# Nanobody Mutations at a SUMO Interface

The target is small ubiquitin-related modifier (SUMO), and the binder is a 120-residue nanobody.

Target sequence: MSNVYILHSLISPFFTLLLLFQEGVKTENDHINLKVAGQDGSVVQFKIKRHTPLSKLMKAYCERQGLSIRQIRFRFDGQPINETDTPAQLEMEDEDTIDVFQQQTGGFC

Starting nanobody: EVQLVESGGGLVQPGGSLRLSCAASGFPFSEAAMAWFRQAPGKEREFVAESSKDGLLKYGASVVGRFTMSRDDSKNTVYLQMNSLRAEDTAVYYCAADRKLSPDLSILYWGQGTLVTVSS

The two are predicted to dock like this:
């Protein structure tokens, strides 16, 4: 087998390792960056795989903000996000925003 | 509240040196990968350096050999020592943290940046 040096001469092992964090920020095909915006103007940024249930993101948001998931609602494009929804199912794109609202009190329009 | 606060930027002559600091608070610092990125006007953000939680260092090709990153877990601070500075190093330098919650989910934190200008 004589093809091994072609790979080594083009990309050094150290250079490949140096790109891992950079790829994690922008280049993974199955991840997207999402923003979660609170009514107080706060924004938390996540990176999530397109096929991962958004319940993971919602749980992480609540833990970070000290909130109960029962006290708030998550919406994308005005639609509620369900526990089993994924970014792929909701057709989310990179840099899309999820909105967070207080679980309501009035209950009528 | 998570904060990443960069400092140490300024004006420097080509060939000179500068040391940036990033003080972090509000998350388990010793468990996060920390990084420096930079963005020159009108250009995309560029990877500069990274330190894994275990202290493994990685550098961008444009700065390797000239920049040295370090971290001090006792002060929740990372540093970027920049030597042999060139005009193309002029940029706003950002501190970043990647707090991985699982292989498929991370929380990303970004500092507000510190400006470095290299001008003859």
């Amino acid at each position: 087998m004589s093809n091994v040096y072609i790979l080594h001469s083009l990309i050094s092992p150290f250079f490949t390792l140096l790109l891992l964090f950079q790829e994690g920020v922008k280049t993974e095909n199955d991840h997207i960056n999402l923003k979660v915006a609170g009514q107080d103007g706060s924004v938390v940024q996540f990176k999530i795989k397109r096929h991962t249930p958004l319940s993971k993101l919602m749980k992480a948001y609540c833990e970070r903000q000290g909130l109960s998931i029962r006290q708030i609602r998550f919406r994308f494009d005005g639609q509620p996000i369900n526990e089993t929804d994924t970014p792929a199912q909701l057709e989310m794109e990179d840099e899309d925003t999820i909105d967070v609202f207080q679980q309501q009190t009035g209950g009528f329009c | 509240e998570v904060q990443l606060v960069e400092s140490g930027g300024g004006l420097v002559q080509p060939g000179g040196s500068l040391r940036l600091s990033c003080a972090a608070s509000g998350f388990p610092f010793s468990e996060a990968a920390m990084a420096w990125f930079r963005q020159a006007p009108g250009k995309e953000r560029e990877f500069v350096a990274e330190s894994s939680k275990d202290g493994l260092l990685k550098y961008g090709a444009s700065v390797v050999g000239r920049f040295t990153m370090s971290r001090d877990d006792s002060k929740n601070t990372v540093y970027l020592q920049m030597n042999s500075l060139r005009a193309e190093d002029t940029a706003v330098y950002y501190c970043a943290a990647d707090r991985k919650l699982s292989p498929d989910l991370s929380i990303l934190y970004w500092g507000q940046g510190t400006l470095v200008t290299v001008s003859s």

Residues are numbered sequentially along each chain, without an antibody numbering scheme. All structures and binding effects described here are model predictions, not experimental results.

The starting nanobody holds the target through its CDR3 loop. Binder residues D104, S106 and L108 form backbone hydrogen bonds with target K49, K47 and Q45, like an extra strand along the edge of a sheet. Binder L105 sits between that target strand and a helix, and binder I107 leans on target F46. Binder D104 also forms a salt bridge with target K56, while binder K100 lies near the like charge of target K47.

Each trial mutates the parent sequence, meaning the best design so far, and is compared with it.

## Trial 1

Q: Binder L56, in CDR2, has no lasting target contact, while I107 rests against target F46. What does L56I/I107V do?

A: Computed binding stays about level, and the parent sequence is kept. The nanobody shifts, V107 still meets F46, I56 remains unengaged, and binder Y109 comes against target R64. Both substitutions are conservative, which may explain the lack of effect.

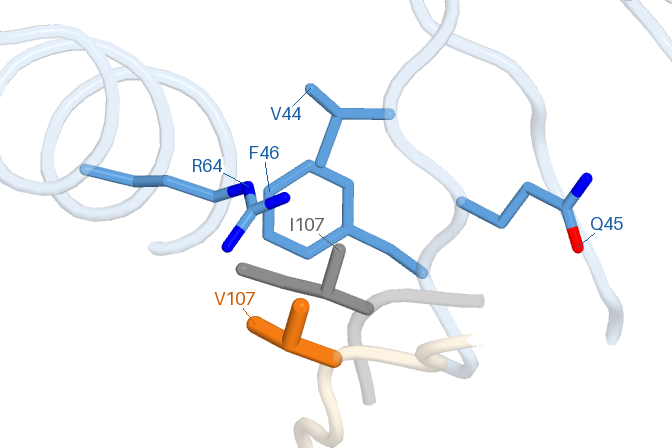
I107V beside target V44, Q45, F46 and R64, with the old side chain gray, the new one orange and target residues blue. Here and below, any dashes link polar atoms that lie close in one sampled model; only those that persist from model to model count as bonds in the text.

## Trial 2

Q: Binder E50, in CDR2, makes no steady contact, and L105 nestles among target F46, I48, K56 and L57. How does E50Q/L105A fare?

A: Computed binding goes down sharply, with no reliable placement of the nanobody, and both mutations are dropped. Alanine probably leaves the largely hydrophobic pocket underfilled, though E50Q could also contribute.

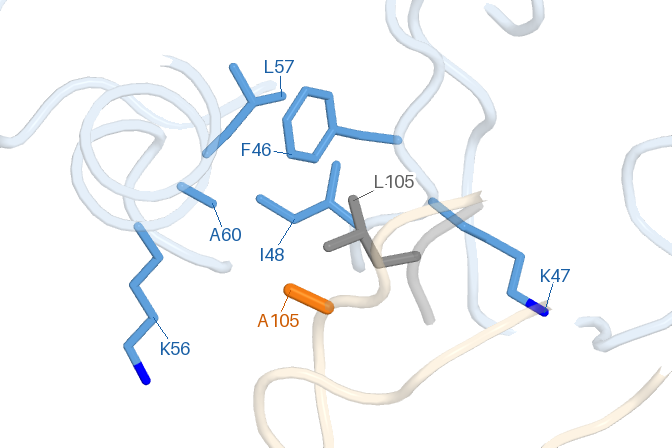
L105A with target F46, I48, K56 and L57.

## Trial 3

Q: In CDR3, D98 only grazes target K47, and I107 lies against target F46. What follows from D98Y/I107Y?

A: The pair sends computed binding far down and is discarded. The model cannot settle on a bound arrangement. Tyrosine may be too bulky beside F46, or losing a negative charge near K47 may hurt; the trial cannot separate these explanations.

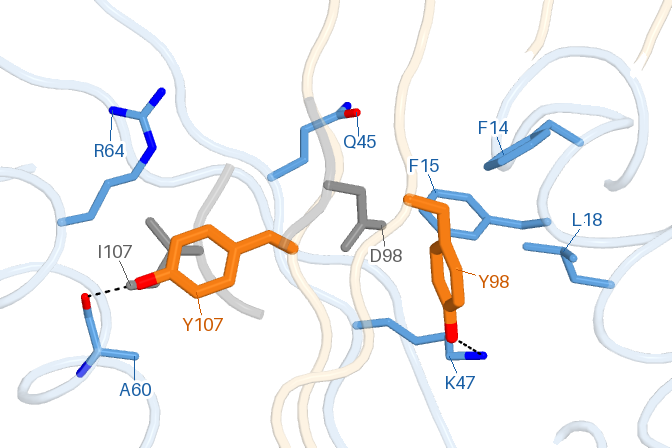
I107Y and D98Y, with target residues including Q45, K47, A60 and R64.

## Trial 4

Q: Binder A35, assigned to CDR1, has no regular contact with the target. What happens with A35F?

A: Computed binding is essentially unchanged, so the parent sequence stands. The nanobody repositions, but F35 finds no steady partner on the target either. The added ring seems tolerated without being useful.

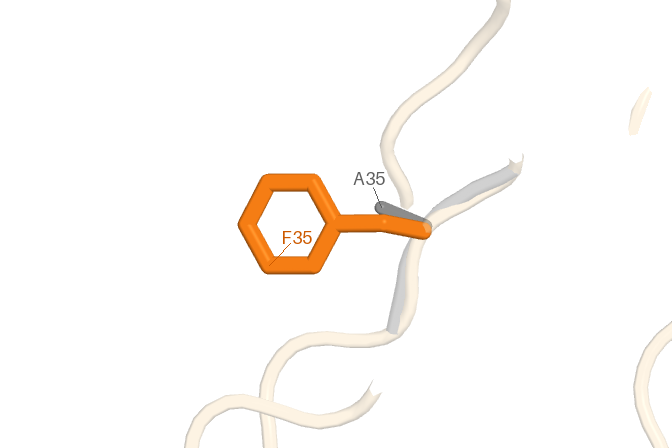
A35F, with no target residue close enough to draw.

## Trial 5

Q: In CDR3, P103 brushes target H31 and K49, while L108 bonds to the backbone of target Q45 and rests on K47. What does P103A/L108I do?

A: Computed binding goes up, and this variant becomes the parent sequence. In an adjusted pose, I108 keeps the backbone bond and lies against both Q45 and K47. A103 only grazes H31, and binder D104 gains a salt bridge to target K49. Isoleucine's β-branched side chain suits a strand, and removing proline may let the loop relax, but neither mutation can be credited alone.

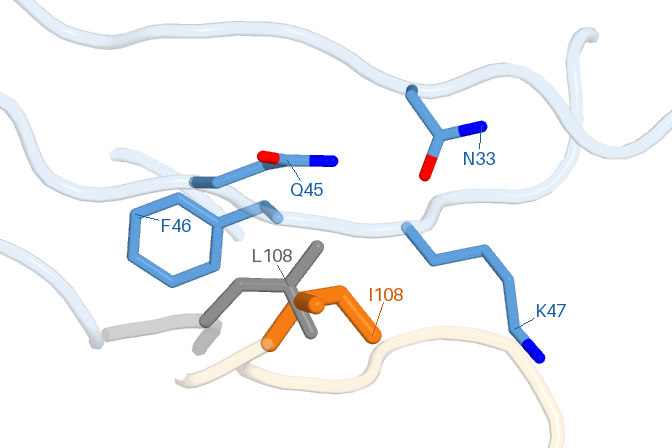
L108I beside target N33, Q45, F46 and K47.

## Trial 6

Q: Binder L105 fills the pocket by target F46 and L57, and S106 lies against target K47 and bonds to its backbone. How does L105G/S106A fare?

A: Computed binding goes down steeply, no dependable complex emerges, and the pair is set aside. Glycine both empties the pocket and loosens the backbone, making it the likelier cause, although S106A may add to the loss.

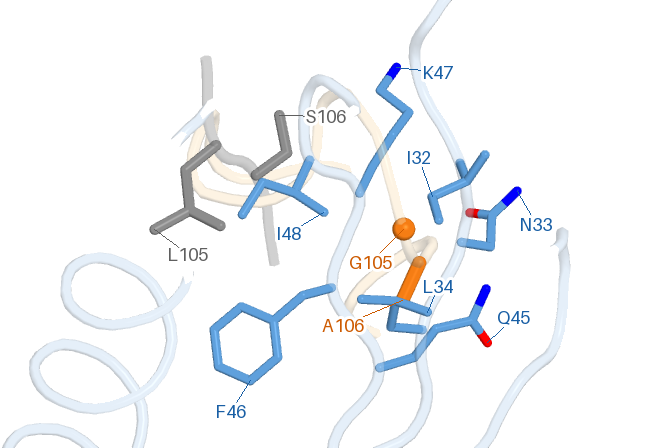
L105G and S106A, with target residues including Q45, F46, K47 and I48.

## Trial 7

Q: Binder I108 has a backbone bond to target Q45 and side-chain contact with Q45 and K47. What is the effect of I108P?

A: Computed binding goes a long way down, so isoleucine stays. In a shifted pose, P108 touches Q45 and F46, but the backbone bond is gone, and binder S106 no longer rests against K47. Proline has no backbone NH to donate, which probably disrupts the strand pairing.

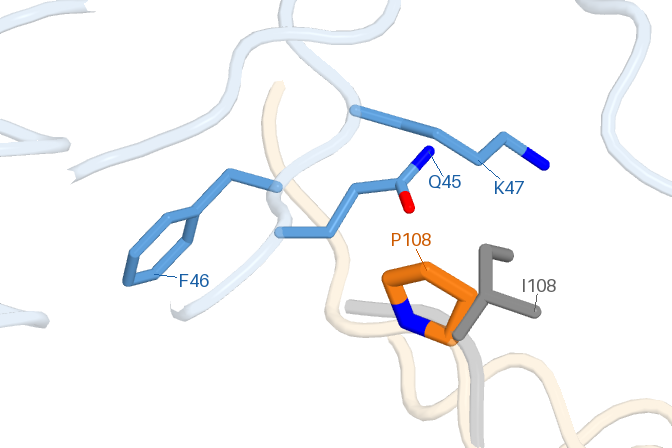
I108P beside target Q45, F46 and K47.

## Trial 8

Q: Binder I107 meets target F46, and I108 runs alongside target Q45 and K47. What comes of I107V/I108Q?

A: Computed binding goes down, and neither mutation is kept. V107 still meets F46, while Q108 preserves the old contacts and adds a hydrogen bond to target N33. However, the nanobody moves and binder S106 loses its close fit against K47. Since I107V appeared harmless in trial 1, the flexible, polar glutamine is the likelier cause, despite its extra bond.

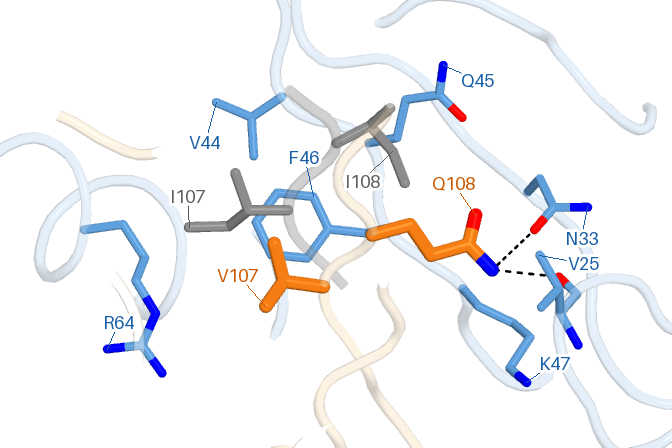
I108Q and I107V, with target residues including N33, Q45, F46, K47 and R64.

## Trial 9

Q: In the parent sequence, D98 now forms a salt bridge with target K47. D104 bridges to target K49 and K56 and hydrogen-bonds to T52. What does D98R/D104Y do?

A: Computed binding goes down heavily, leaving no trustworthy pose, and the variant is rejected. Both acids facing this lysine-rich surface are removed, and arginine adds a like charge. Lost charge complementarity is a plausible reason, though each mutation's share is unknown.

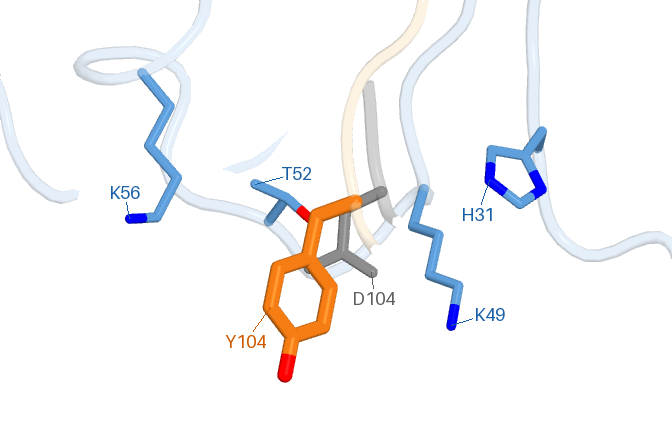
D104Y with target H31, K49, T52 and K56.

## Trial 10

Q: Binder L105 is surrounded by target F46, I48, K56 and L57. How does L105F compare?

A: With phenylalanine, computed binding goes far down, so leucine remains. F105 touches the same residues and also reaches target A60, while the nanobody is displaced. The rigid ring may fit the pocket only at the expense of the surrounding interface.

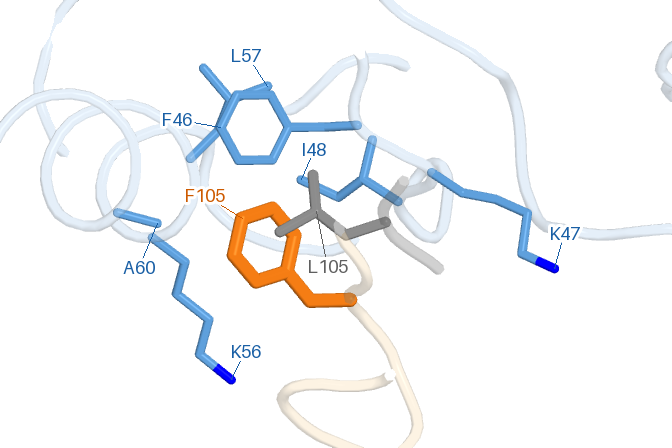
L105F among target F46, I48, K56, L57 and A60.

## Trial 11

Q: Binder L105 occupies the pocket between the target's strand and helix, and S106 pairs with target K47. What happens with L105I/S106A?

A: Computed binding goes down, and the parent sequence is retained. Both new residues keep their predecessors' contacts, but the pose changes and binder D104 loses its hydrogen bond to target T52. Isoleucine's different branching may seat the loop less well, or the serine hydroxyl may matter.

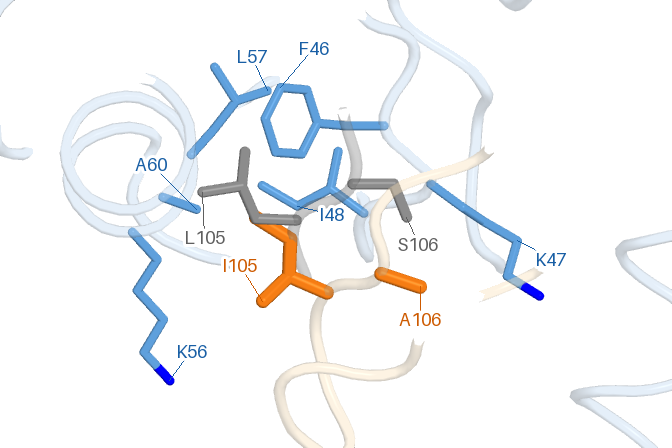
L105I and S106A with target F46, K47, I48, K56 and L57.

## Trial 12

Q: Binder L105 contacts target K56 as well as the nonpolar F46, I48 and L57. What does L105E do?

A: Computed binding goes down drastically, with no convincing docked arrangement, and the mutation is abandoned. Burying a carboxylate among hydrophobic side chains probably costs more than any attraction to K56 can repay.

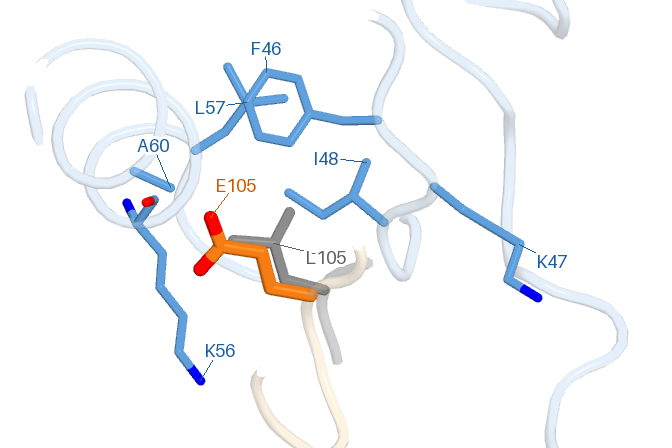
L105E with target F46, I48, K56 and L57.

## Trial 13

Q: Binder S106 bonds to the backbone of target K47 and also rests against that residue. What is the effect of S106G?

A: Computed binding goes down, so serine is kept. G106 preserves the backbone bond but loses the side-chain contact. That loss, together with glycine's flexibility, may make the paired strand less stable.

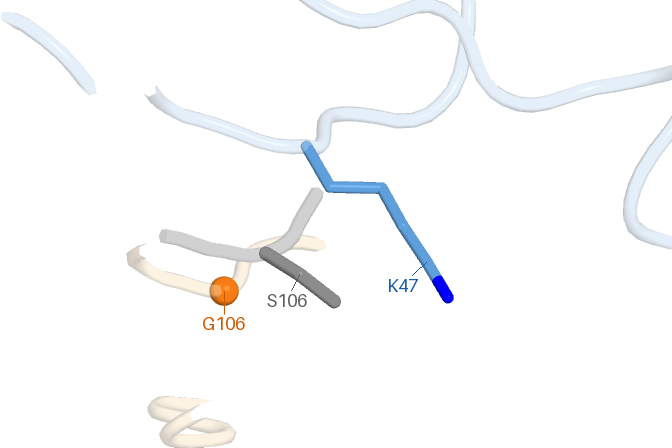
S106G beside target K47.

## Trial 14

Q: Binder R99 lies in CDR3 but has no lasting target contact. How does R99L fare?

A: Computed binding goes up, and R99L joins the parent sequence. The pose changes, yet L99 has no steady contact either, so contacts do not explain the gain. Removing a positive charge near a basic surface, or altering the loop's shape, might help.

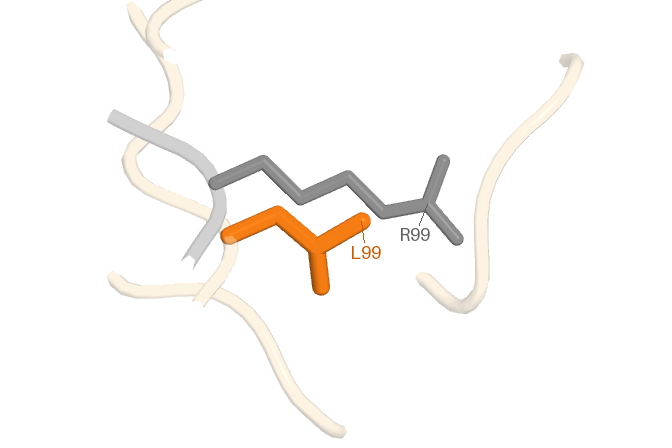
R99L, with no target residue close enough to draw.

## Trial 15

Q: Binder A103 skims target H31 and K49, and I107 leans on target F46. What follows from A103E/I107V?

A: Computed binding goes up, and both mutations are carried forward. E103 still only skims H31 and K49, while V107 touches target R64 as well as F46. Glutamate may benefit from the nearby positive charge without forming a salt bridge. I107V brought no gain in its earlier pairings, which hints at A103E, but neither is tested alone.

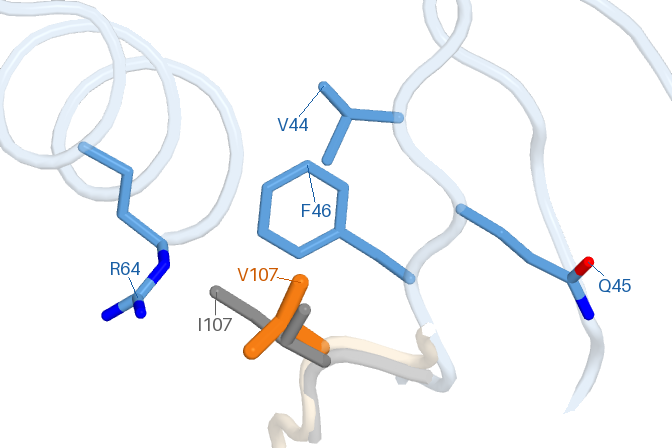
I107V beside target V44, Q45, F46 and R64.

## Trial 16

Q: Binder S106 pairs with and rests on target K47, and Y109, in CDR3, hydrogen-bonds to target R64. What does S106T/Y109N do?

A: Computed binding goes down, and the pair is not adopted. Both hydrogen bonds survive, but T106 no longer fits closely against K47. The nanobody shifts, bringing binder V2 to target R64 and binder A35 to target F21. These new contacts apparently fail to offset the poorer fit at 106 or the loss of the tyrosine ring.

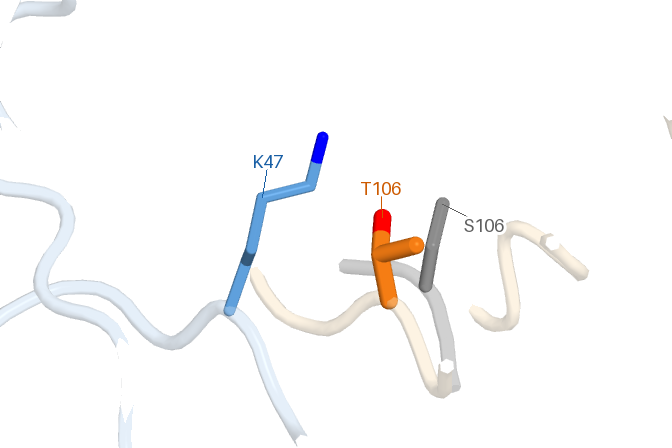
S106T beside target K47.

## The resulting design

The best design comes from trial 15 and carries R99L/P103E/I107V/L108I relative to the start. Its computed binding is far above the starting design's, and its interface is predicted with confidence.

Final nanobody: EVQLVESGGGLVQPGGSLRLSCAASGFPFSEAAMAWFRQAPGKEREFVAESSKDGLLKYGASVVGRFTMSRDDSKNTVYLQMNSLRAEDTAVYYCAADLKLSEDLSVIYWGQGTLVTVSS

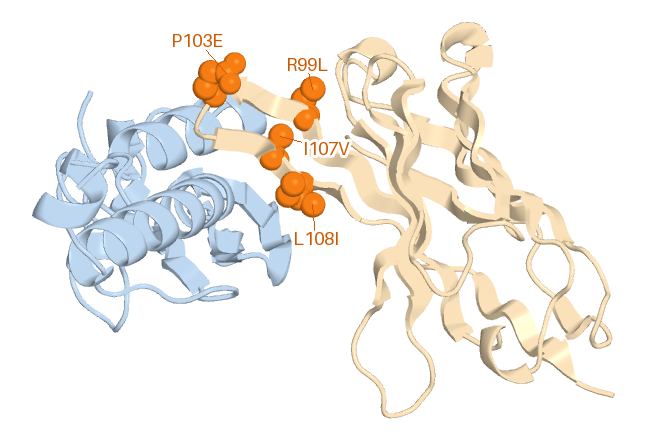
The final complex, with the target pale blue, the binder pale orange and the side chains that differ from the start as orange spheres.

## What this target wants

The predictions favor a CDR3 that pairs as a strand with target Q45, K47 and K49, through the backbones of binder positions 108, 106 and 104. Leucine is the preferred anchor at 105, between target F46, I48, K56 and L57. Phenylalanine or glutamate there is predicted to weaken binding greatly, and every paired variant that replaces this leucine also falls behind.

Along the strand, the models favor serine at 106, a modest aliphatic residue such as valine at 107, and isoleucine at 108. Binder Y109 and framework W110 extend the interface with hydrogen bonds to target R64 and Q45.

The basic surface appears to suit acidic partners, with binder D98 facing target K47 and D104 facing K56 and T52. Leucine at 99 and glutamate at 103 also belong to the favored design, though they make little or no direct contact.

The predictions argue against glycine or proline in the paired strand, against resizing or charging the anchor, and against removing both aspartates. Extra contacts alone are a poor guide, since several variants gain them while computed binding goes down.